Redesigning a minibinder against a bacterial universal stress protein

The target was a bacterial universal stress protein.

Target sequence: MNVKKILWPTDFSKISEIALPHVKSMTQKYDAEIHIIYVIEDIAHHDGWYGAFEEKRVQELMEHANKTATKRLGQICEKYLEGCPLYIKHVAIGDPAKEILKLIEKEKVDLVVMASHGEKGIFRFGSVAEKVLKNSPIPVTIIPSEPDQ

Starting binder: DDDKEILKLIKENPDEIRKVAKEAKDVKGVVNIEFKNEELVDAIRLYLRKVYGFKVIRQEDRRPRGSKNYKVKITVKLKDGKEAELYLNIKN

A model of the two together, with the target as the first chain:
Amino acid sequence: MNVKKILWPTDFSKISEIALPHVKSMTQKYDAEIHIIYVIEDIAHHDGWYGAFEEKRVQELMEHANKTATKRLGQICEKYLEGCPLYIKHVAIGDPAKEILKLIEKEKVDLVVMASHGEKGIFRFGSVAEKVLKNSPIPVTIIPSEPDQ
Amino acid sequence: DDDKEILKLIKENPDEIRKVAKEAKDVKGVVNIEFKNEELVDAIRLYLRKVYGFKVIRQEDRRPRGSKNYKVKITVKLKDGKEAELYLNIKN
């Protein structure tokens, strides 16, 4: 298998970051670029209240997410990845599973590496990980989370 | 405050913001802009939202290994629901 593009979906929580040693190892072995995606769930359409307030809040989350991702990637590159490898950061508003699957197709991602959430429950919540695994056209590697909460 | 930060960055970088204004006045497809300051990306997103009313729905930063330079793509939704892309070349 020729892996040139690895996708790491993350919210930059400690749990999601347990995948980093595996992302690092695979990136180095394949000399692959790393794609990181952080999705802000779009909730603006969930109720009859629609307007500037919800749109402004979603745009403020976009600003916060971009700043957080930039800061965390700098820390991750310095501490865990022995400098900044070639990476592509994606911050998007939408349905997390749909945005991840769309990115896989658009960027021609070869492998997804992501943490599970919770003990043994890789797909316990009808979660993003479960939807991605069920619908992914490419291999998905799930790194089990430890229950330490 | 976001507004204060935007005004400061715009005031300190008038040439770069003028490039955005020139390339974004007919936002249709692809606009390529070169910048030397990473902090301007935050200001550009807010500038696009406040001046043109664009809704930022995606940002993609491409950072080459061992390079201080990187590329940013900002995807916006226009009033008619169409998507447009703004490409920034960032030099540090």
């Amino acid at each position: 298998m020729n892996v040139k593009k690895i996708l790491w979906p993350t919210d930059f929580s400690k749990i999601s970051e347990i995948a980093l040693p595996h992302v690092k190892s695979m990136t180095q072995k394949y000399d692959a670029e790393i794609h990181i995606i952080y999705v802000i769930e779009d909730i603006a359409h969930h109720d009859g209240w629609y307007g500037a307030f919800e749109e402004k809040r979603v745009q403020e989350l976009m600003e916060h997410a971009n700043k957080t991702a930039t800061k965390r990637l700098g820390q991750i590159c310095e501490k865990y990845l022995e400098g900044c490898p070639l990476y592509i950061k994606h911050v998007a508003i939408g349905d997390p599973a749909k945005e991840i699957l769309k990115l896989i197709e658009k960027e021609k991602v070869d492998l997804v590496v992501m943490a599970s959430h919770g003990e043994k429950g890789i797909f316990r919540f009808g979660s993003v990980a479960e939807k991605v695994l069920k619908n992914s056209p490419i291999p998905v590697t799930i790194i089990p989370s430890e229950p330490d909460q | 405050d976001d507004d204060k930060e935007i005004l400061k960055l715009i005031k300190e970088n008038p040439d770069e913001i003028r490039k955005v204004a020139k390339e974004a006045k007919d936002v249709k497809g692809v606009v390529n802009i070169e910048f030397k300051n990473e902090e301007l990306v935050d200001a550009i997103r807010l500038y696009l939202r406040k001046v043109y009313g664009f809704k930022v729905i995606r940002q993609e930063d491409r950072r080459p290994r061992g390079s201080k330079n990187y590329k940013v793509k900002i995807t916006v939704k226009l009033k008619d629901g169409k998507e447009a892309e703004l490409y920034l070349n960032i030099k540090n």

All structures and binding changes here were predicted by computer, and none was measured in the lab.

1. R49L+K55L changed the binder's helical Arg49, which lay against target Gln59, and loop residue Lys55, which touched target Glu55. The predicted verdict was strongly beneficial, and this became the incumbent. Leu49 rested on target Gln59, Glu60 and Glu63, Leu55 met target Met62 and Ile93, and binder Lys50 gained a salt bridge to target Glu60. Burying nonpolar surface probably helped, though neither change was tested alone.

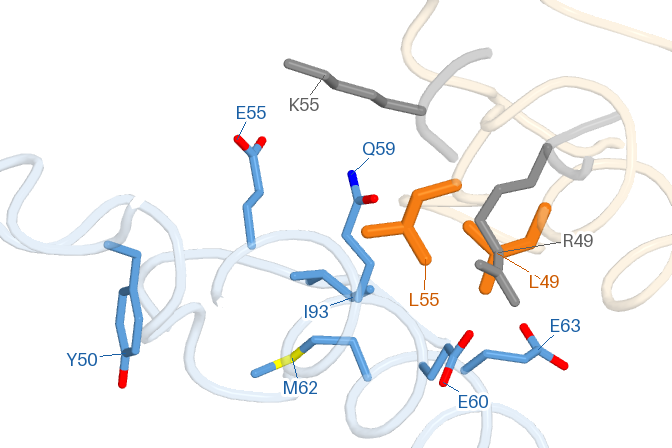
R49L+K55L near target Gln59, Glu60, Met62, Glu63 and Ile93, with old side chains gray, new ones orange and target residues blue. Dashes in these pictures mark polar contacts in a single prediction; the text follows the consensus of the predictions, so the two can differ.

2. D2E+I6K+R45S+L49I altered binder Asp2 and Ile6, both against target Lys67, along with Leu49 and Arg45, which touched target Asn66 and formed a salt bridge with Glu63. The modelled interface bound far worse. Glu2 only grazed the target, Lys6 and Ser45 had no lasting contacts, and Ile49 lost target Glu60. The binder shifted, and no single change could be blamed.

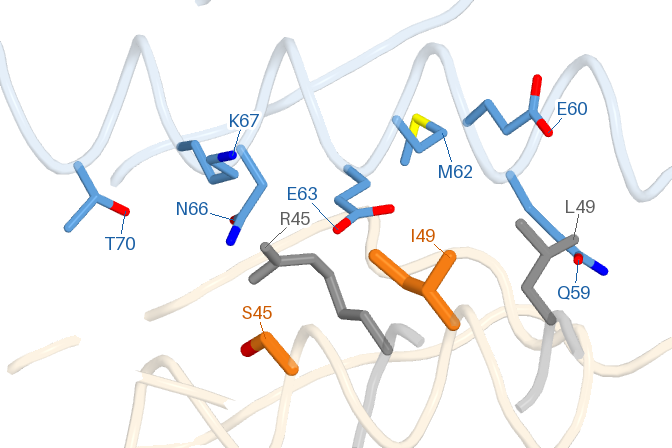
R45S and L49I near target Gln59, Glu60, Glu63 and Asn66.

3. R45I+K77E replaced binder Arg45, the partner of target Glu63, and strand residue Lys77, which brushed target His45. Predicted binding deteriorated sharply, and no reliable complex emerged. Isoleucine cannot form a salt bridge, a plausible but unisolated cause.

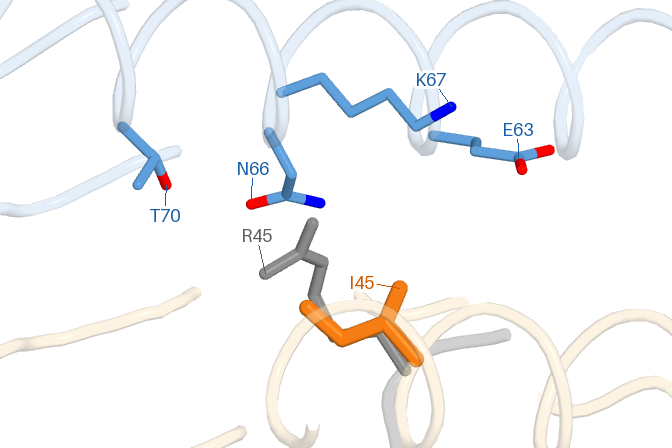
R45I near target Glu63 and Asn66.

4. L55K+R65K changed binder Leu55, on target Met62 and Ile93, and loop residue Arg65, which touched target Gly83 and hydrogen-bonded to the Pro85 backbone. The pair seemed to hurt predicted binding badly, leaving the binder's placement uncertain. Returning a charge to the nonpolar contact at 55 may have been the cost.

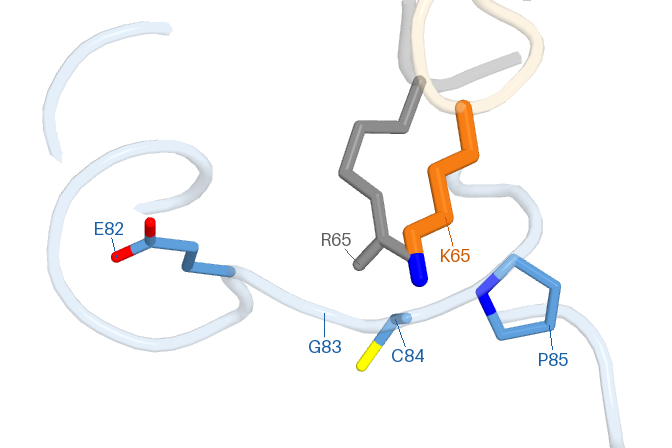
R65K near target Gly83, Cys84 and Pro85.

5. L49Y put an aromatic ring where binder Leu49 lay across target Gln59, Glu60 and Glu63. With it in place, the binder was predicted to underperform the incumbent. Tyr49 reached toward target Glu55 and hydrogen-bonded to the Lys56 backbone, while binder Lys50 lost its salt bridge and Leu55 left its nonpolar patch. The ring was probably too bulky to preserve its neighbours' contacts.

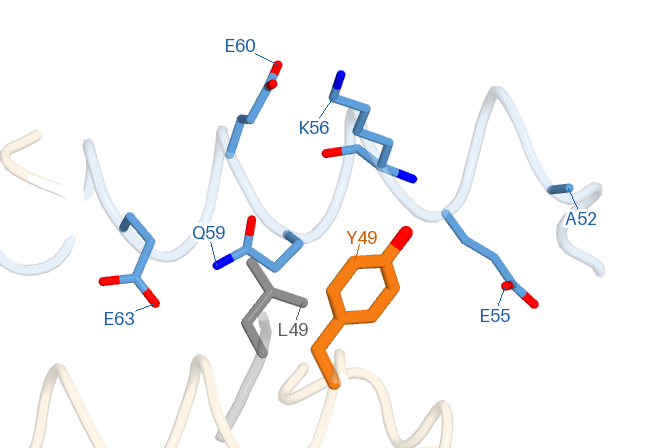
L49Y near target Glu55, Lys56 and Gln59.

6. I6L+R65K swapped binder Ile6, against target Lys67, and Arg65, beside target Pro85. The computed verdict was detrimental. Lys65 kept the backbone bond, but Leu6 left target Lys67 and only skimmed Glu63. That lost contact made position 6 the likelier culprit.

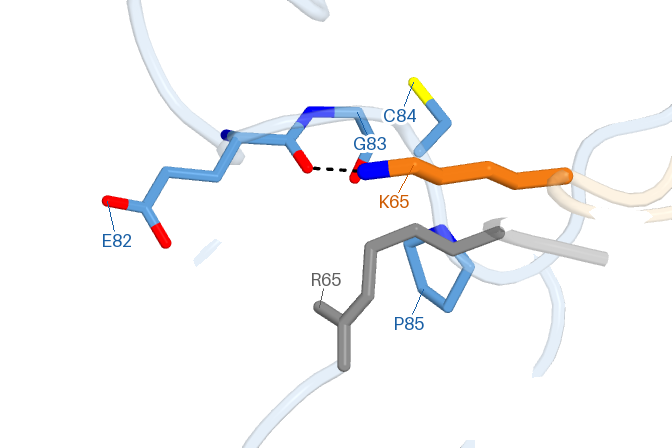
R65K beside target Gly83, Cys84 and Pro85.

7. E60A+K77R changed binder Lys77, at the fringe near target His45, and strand residue Glu60, which lay on target Ile88 and His90 close to the like-charged Glu107. The interface was predicted to bind worse. Ala60 kept only His90, Arg77 grazed target Gly48 and Tyr50, and the binder moved, breaking Arg45's salt bridge. Lost packing may have outweighed any relief from repulsion.

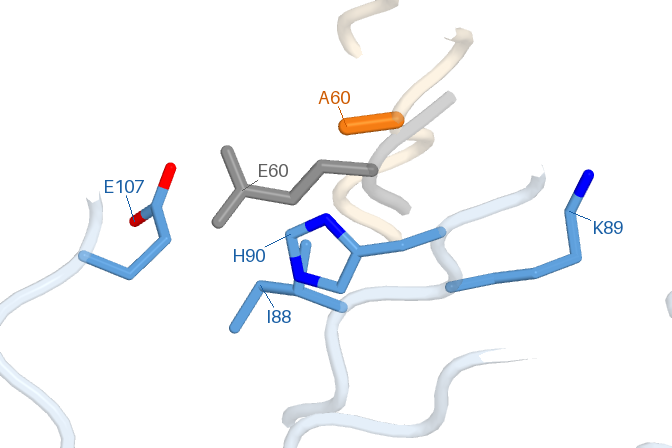
E60A near target Ile88, His90 and Glu107.

8. I57V+R58K+K73P+K77F altered four binder strand residues. Ile57 paired with the backbone of target Ile93, Arg58 formed a salt bridge with target Glu99, Lys73 sat near target Lys106, and Lys77 brushed target His45. Expected binding fell steeply, with no dependable arrangement of the chains. Proline lacks a backbone NH and could have disrupted the binder's sheet, though the other changes clouded the cause.

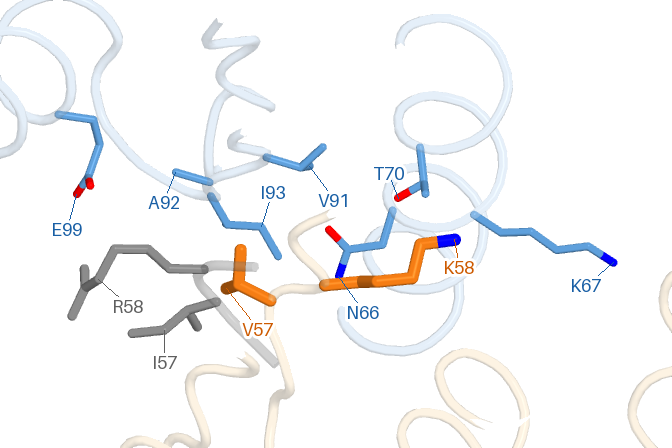
I57V and R58K laid onto the earlier design's pose, near target Ala92, Ile93 and Glu99.

9. R45G+L49Y+I57F+D61K changed binder Arg45 and Leu49 on the target's helix, Ile57 beside target Ile93, and Asp61, which held target Lys89 by backbone pairing and a salt bridge. The combination seemed very damaging to predicted binding, and no convincing complex formed. It removed the means for two salt bridges and repeated step 5's tyrosine, so several causes were plausible.

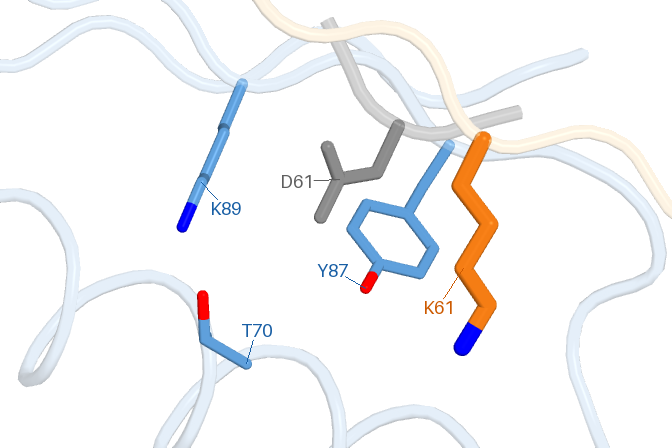
D61K near target Tyr87 and Lys89.

10. D61N removed the charge from binder Asp61, the partner of target Lys89, while keeping its size. The variant was predicted to fall far short of the incumbent. Asn61 paired with target Tyr87 instead, and the binder shifted. The salt bridge had probably helped hold the two strands in register.

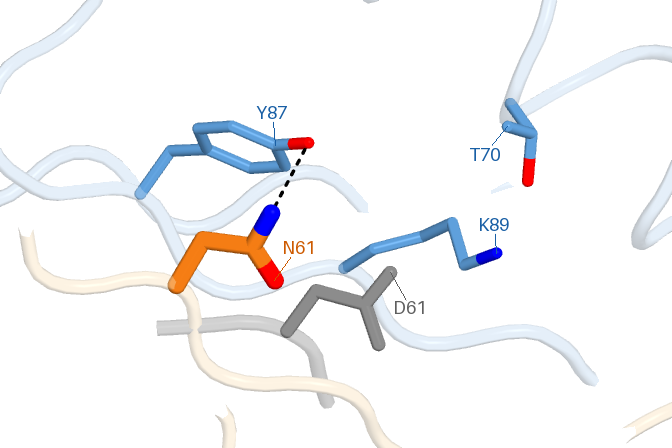
D61N near target Tyr87 and Lys89.

11. R45K kept a positive charge where binder Arg45 met target Glu63 and Asn66. The modelled verdict was unfavorable. Lys45 hydrogen-bonded to Asn66 but made no salt bridge, suggesting that arginine's reach and broad tip mattered as well as its charge.

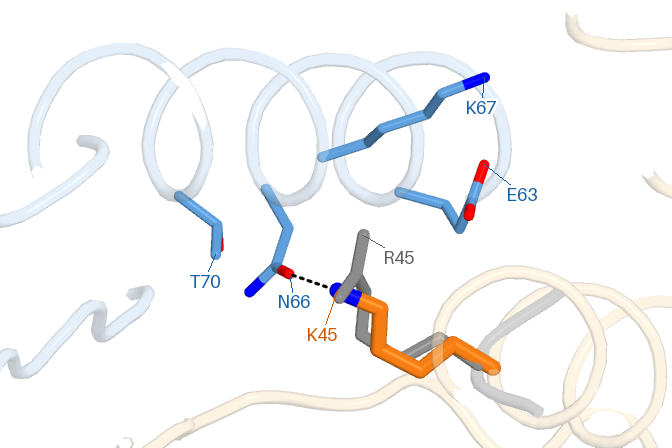
R45K near target Glu63 and Asn66.

12. K50E reversed the charge of binder Lys50, the helical partner of target Glu60. The interface was computed to bind much worse. Glu50 found no stable contact, presumably repelled by the acidic face of the target's helix.

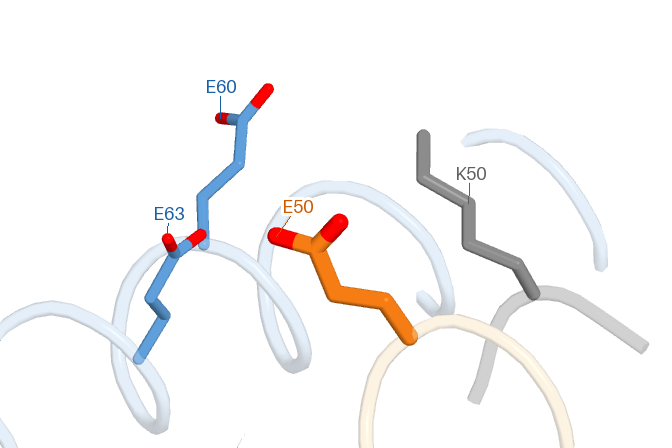
K50E near target Glu60 and Glu63.

13. R45Q placed a neutral polar side chain where binder Arg45 engaged target Glu63 and Asn66. Predicted binding dropped heavily. Gln45 only brushed target Met62 and Asn66, and the binder moved, losing the salt bridges from its Lys50 and Arg62. Polarity alone apparently could not anchor this helix.

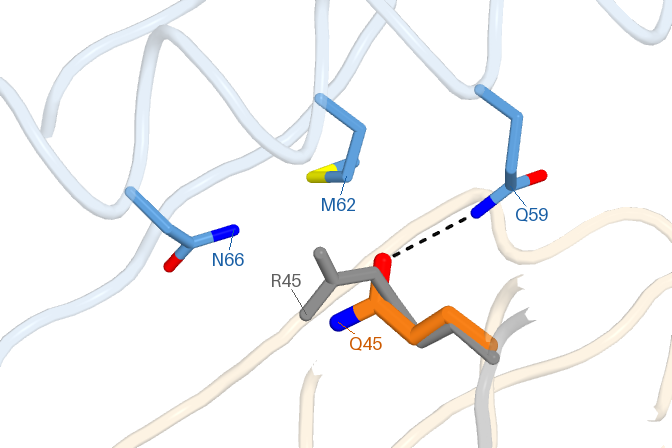
R45Q with the old binder laid onto the new pose, near target Gln59, Met62 and Asn66.

14. I6L+L46H+K50Y+D61K replaced binder Ile6, on target Lys67, Leu46, grazing target Glu63, and Lys50 and Asp61, paired with target Glu60 and Lys89. Together they seemed to harm modelled binding severely, and the binder could not be placed reliably. Giving up both charge pairs was a likely cause, consistent with steps 10 and 12.

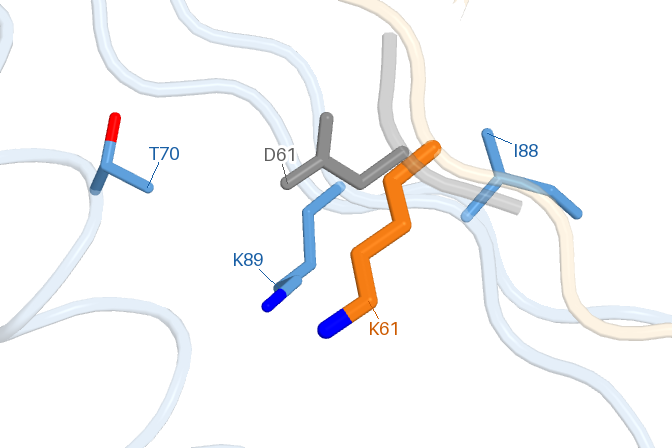
D61K laid onto the earlier design's pose, near target Ile88 and Lys89.

15. I6Q made binder Ile6 polar where its first helix touched target Lys67. The variant was predicted to outbind the incumbent and took its place. Gln6 hydrogen-bonded to Lys67, although binder Asp2 lost its salt bridge to that residue. An amide probably suited the lysine better than a purely nonpolar side chain did.

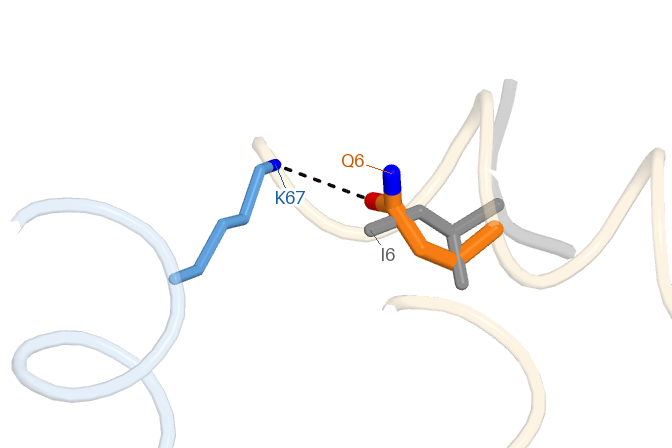
I6Q beside target Lys67.

16. E39K+R63V+P64K+R65K changed binder Glu39, which had no regular target contact, Arg63, which skimmed target Leu86 and Tyr87, Pro64, on target Leu86, and Arg65, on target Pro85. The predicted verdict was beneficial, and all four were carried forward. Val63 lay against Tyr87 and paired with its backbone, Lys64 and Lys65 kept their predecessors' contacts, and Lys39 stayed clear. Valine's preference for strands and the removal of proline may have firmed up the pairing, but no change could be credited individually.

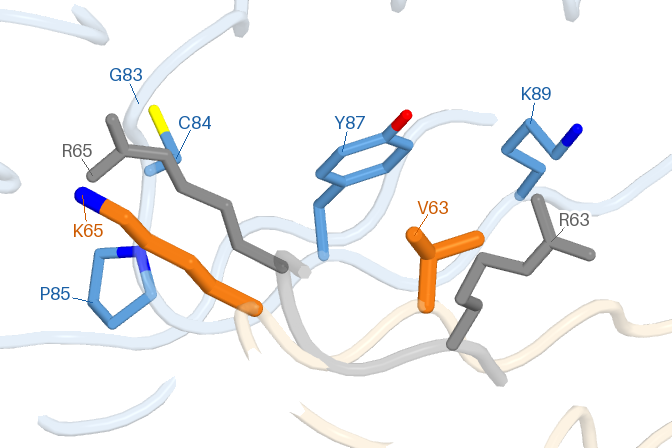
R63V and R65K near target Pro85 and Tyr87.

17. R45V put a short branched residue in place of binder Arg45, which still held target Glu63 and Asn66. The modelled interface bound far worse. Val45 touched Glu63 without a salt bridge, and binder Asp2 and Gln6 lost their hydrogen bonds to target Lys67. Packing alone seemed unable to replace the charge pair.

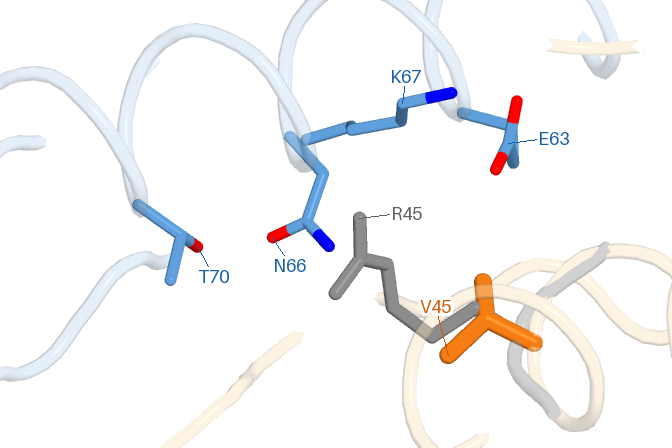
R45V near target Glu63, Asn66 and Lys67.

18. E60L made binder Glu60 nonpolar where it lay on target Ile88 and His90, near Glu107. Predicted binding deteriorated greatly. Leu60 touched all three, yet the binder shifted and lost its hydrogen bonds to target Lys67. The local contacts did not explain why removing an apparent repulsion cost so much.

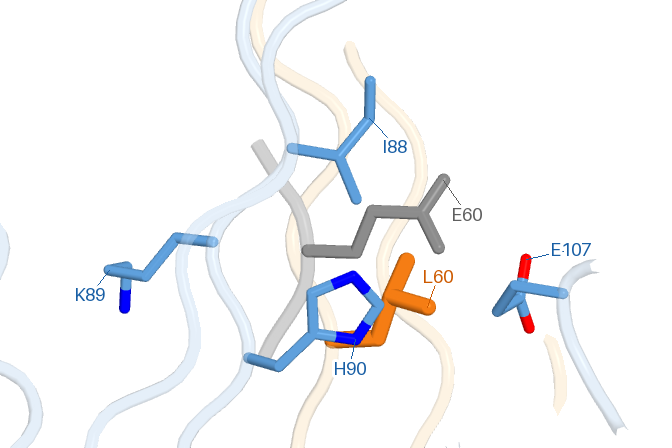
E60L near target Ile88, His90 and Glu107.

The best design came from step 16 and carried R49L+K55L, I6Q and E39K+R63V+P64K+R65K. It was predicted to bind far better than the start, with a confidently modelled interface.

Final binder: DDDKEQLKLIKENPDEIRKVAKEAKDVKGVVNIEFKNEKLVDAIRLYLLKVYGFLVIRQEDRVKKGSKNYKVKITVKLKDGKEAELYLNIKN

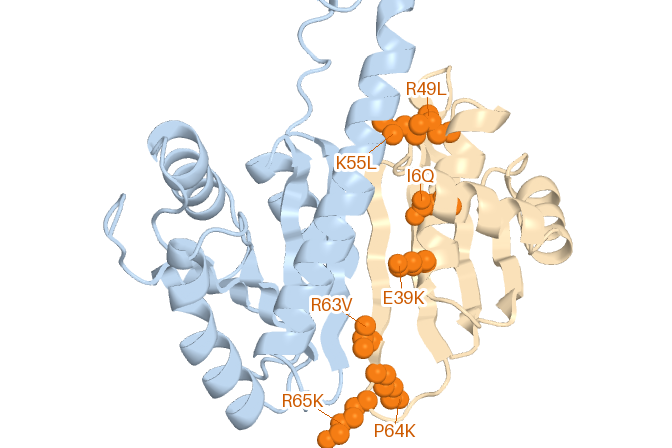
The whole final complex, with the target pale blue, the binder pale orange and side chains that differ from the start as orange spheres.

The predictions favored a binder that paired its residues 57 to 65 with the target's backbone from Ile93 to Pro85. Along that stretch, they favored Asp61 opposite target Lys89 and retaining Glu60 over target Ile88 and His90. The best design also had Val63 on target Tyr87, and Arg58 and Arg62 paired with target Glu99 and Glu33.

Against the target's helix, they favored binder Arg45 for target Glu63, Lys50 for target Glu60 and Gln6 for target Lys67, with compact nonpolar leucines at binder positions 49 and 55, the latter covering target Met62 and Ile93. They argued against every replacement tried for binder Arg45, even lysine, and against tyrosine at 49, an acid at 50, leucine at 60 and losing the negative charge at 61.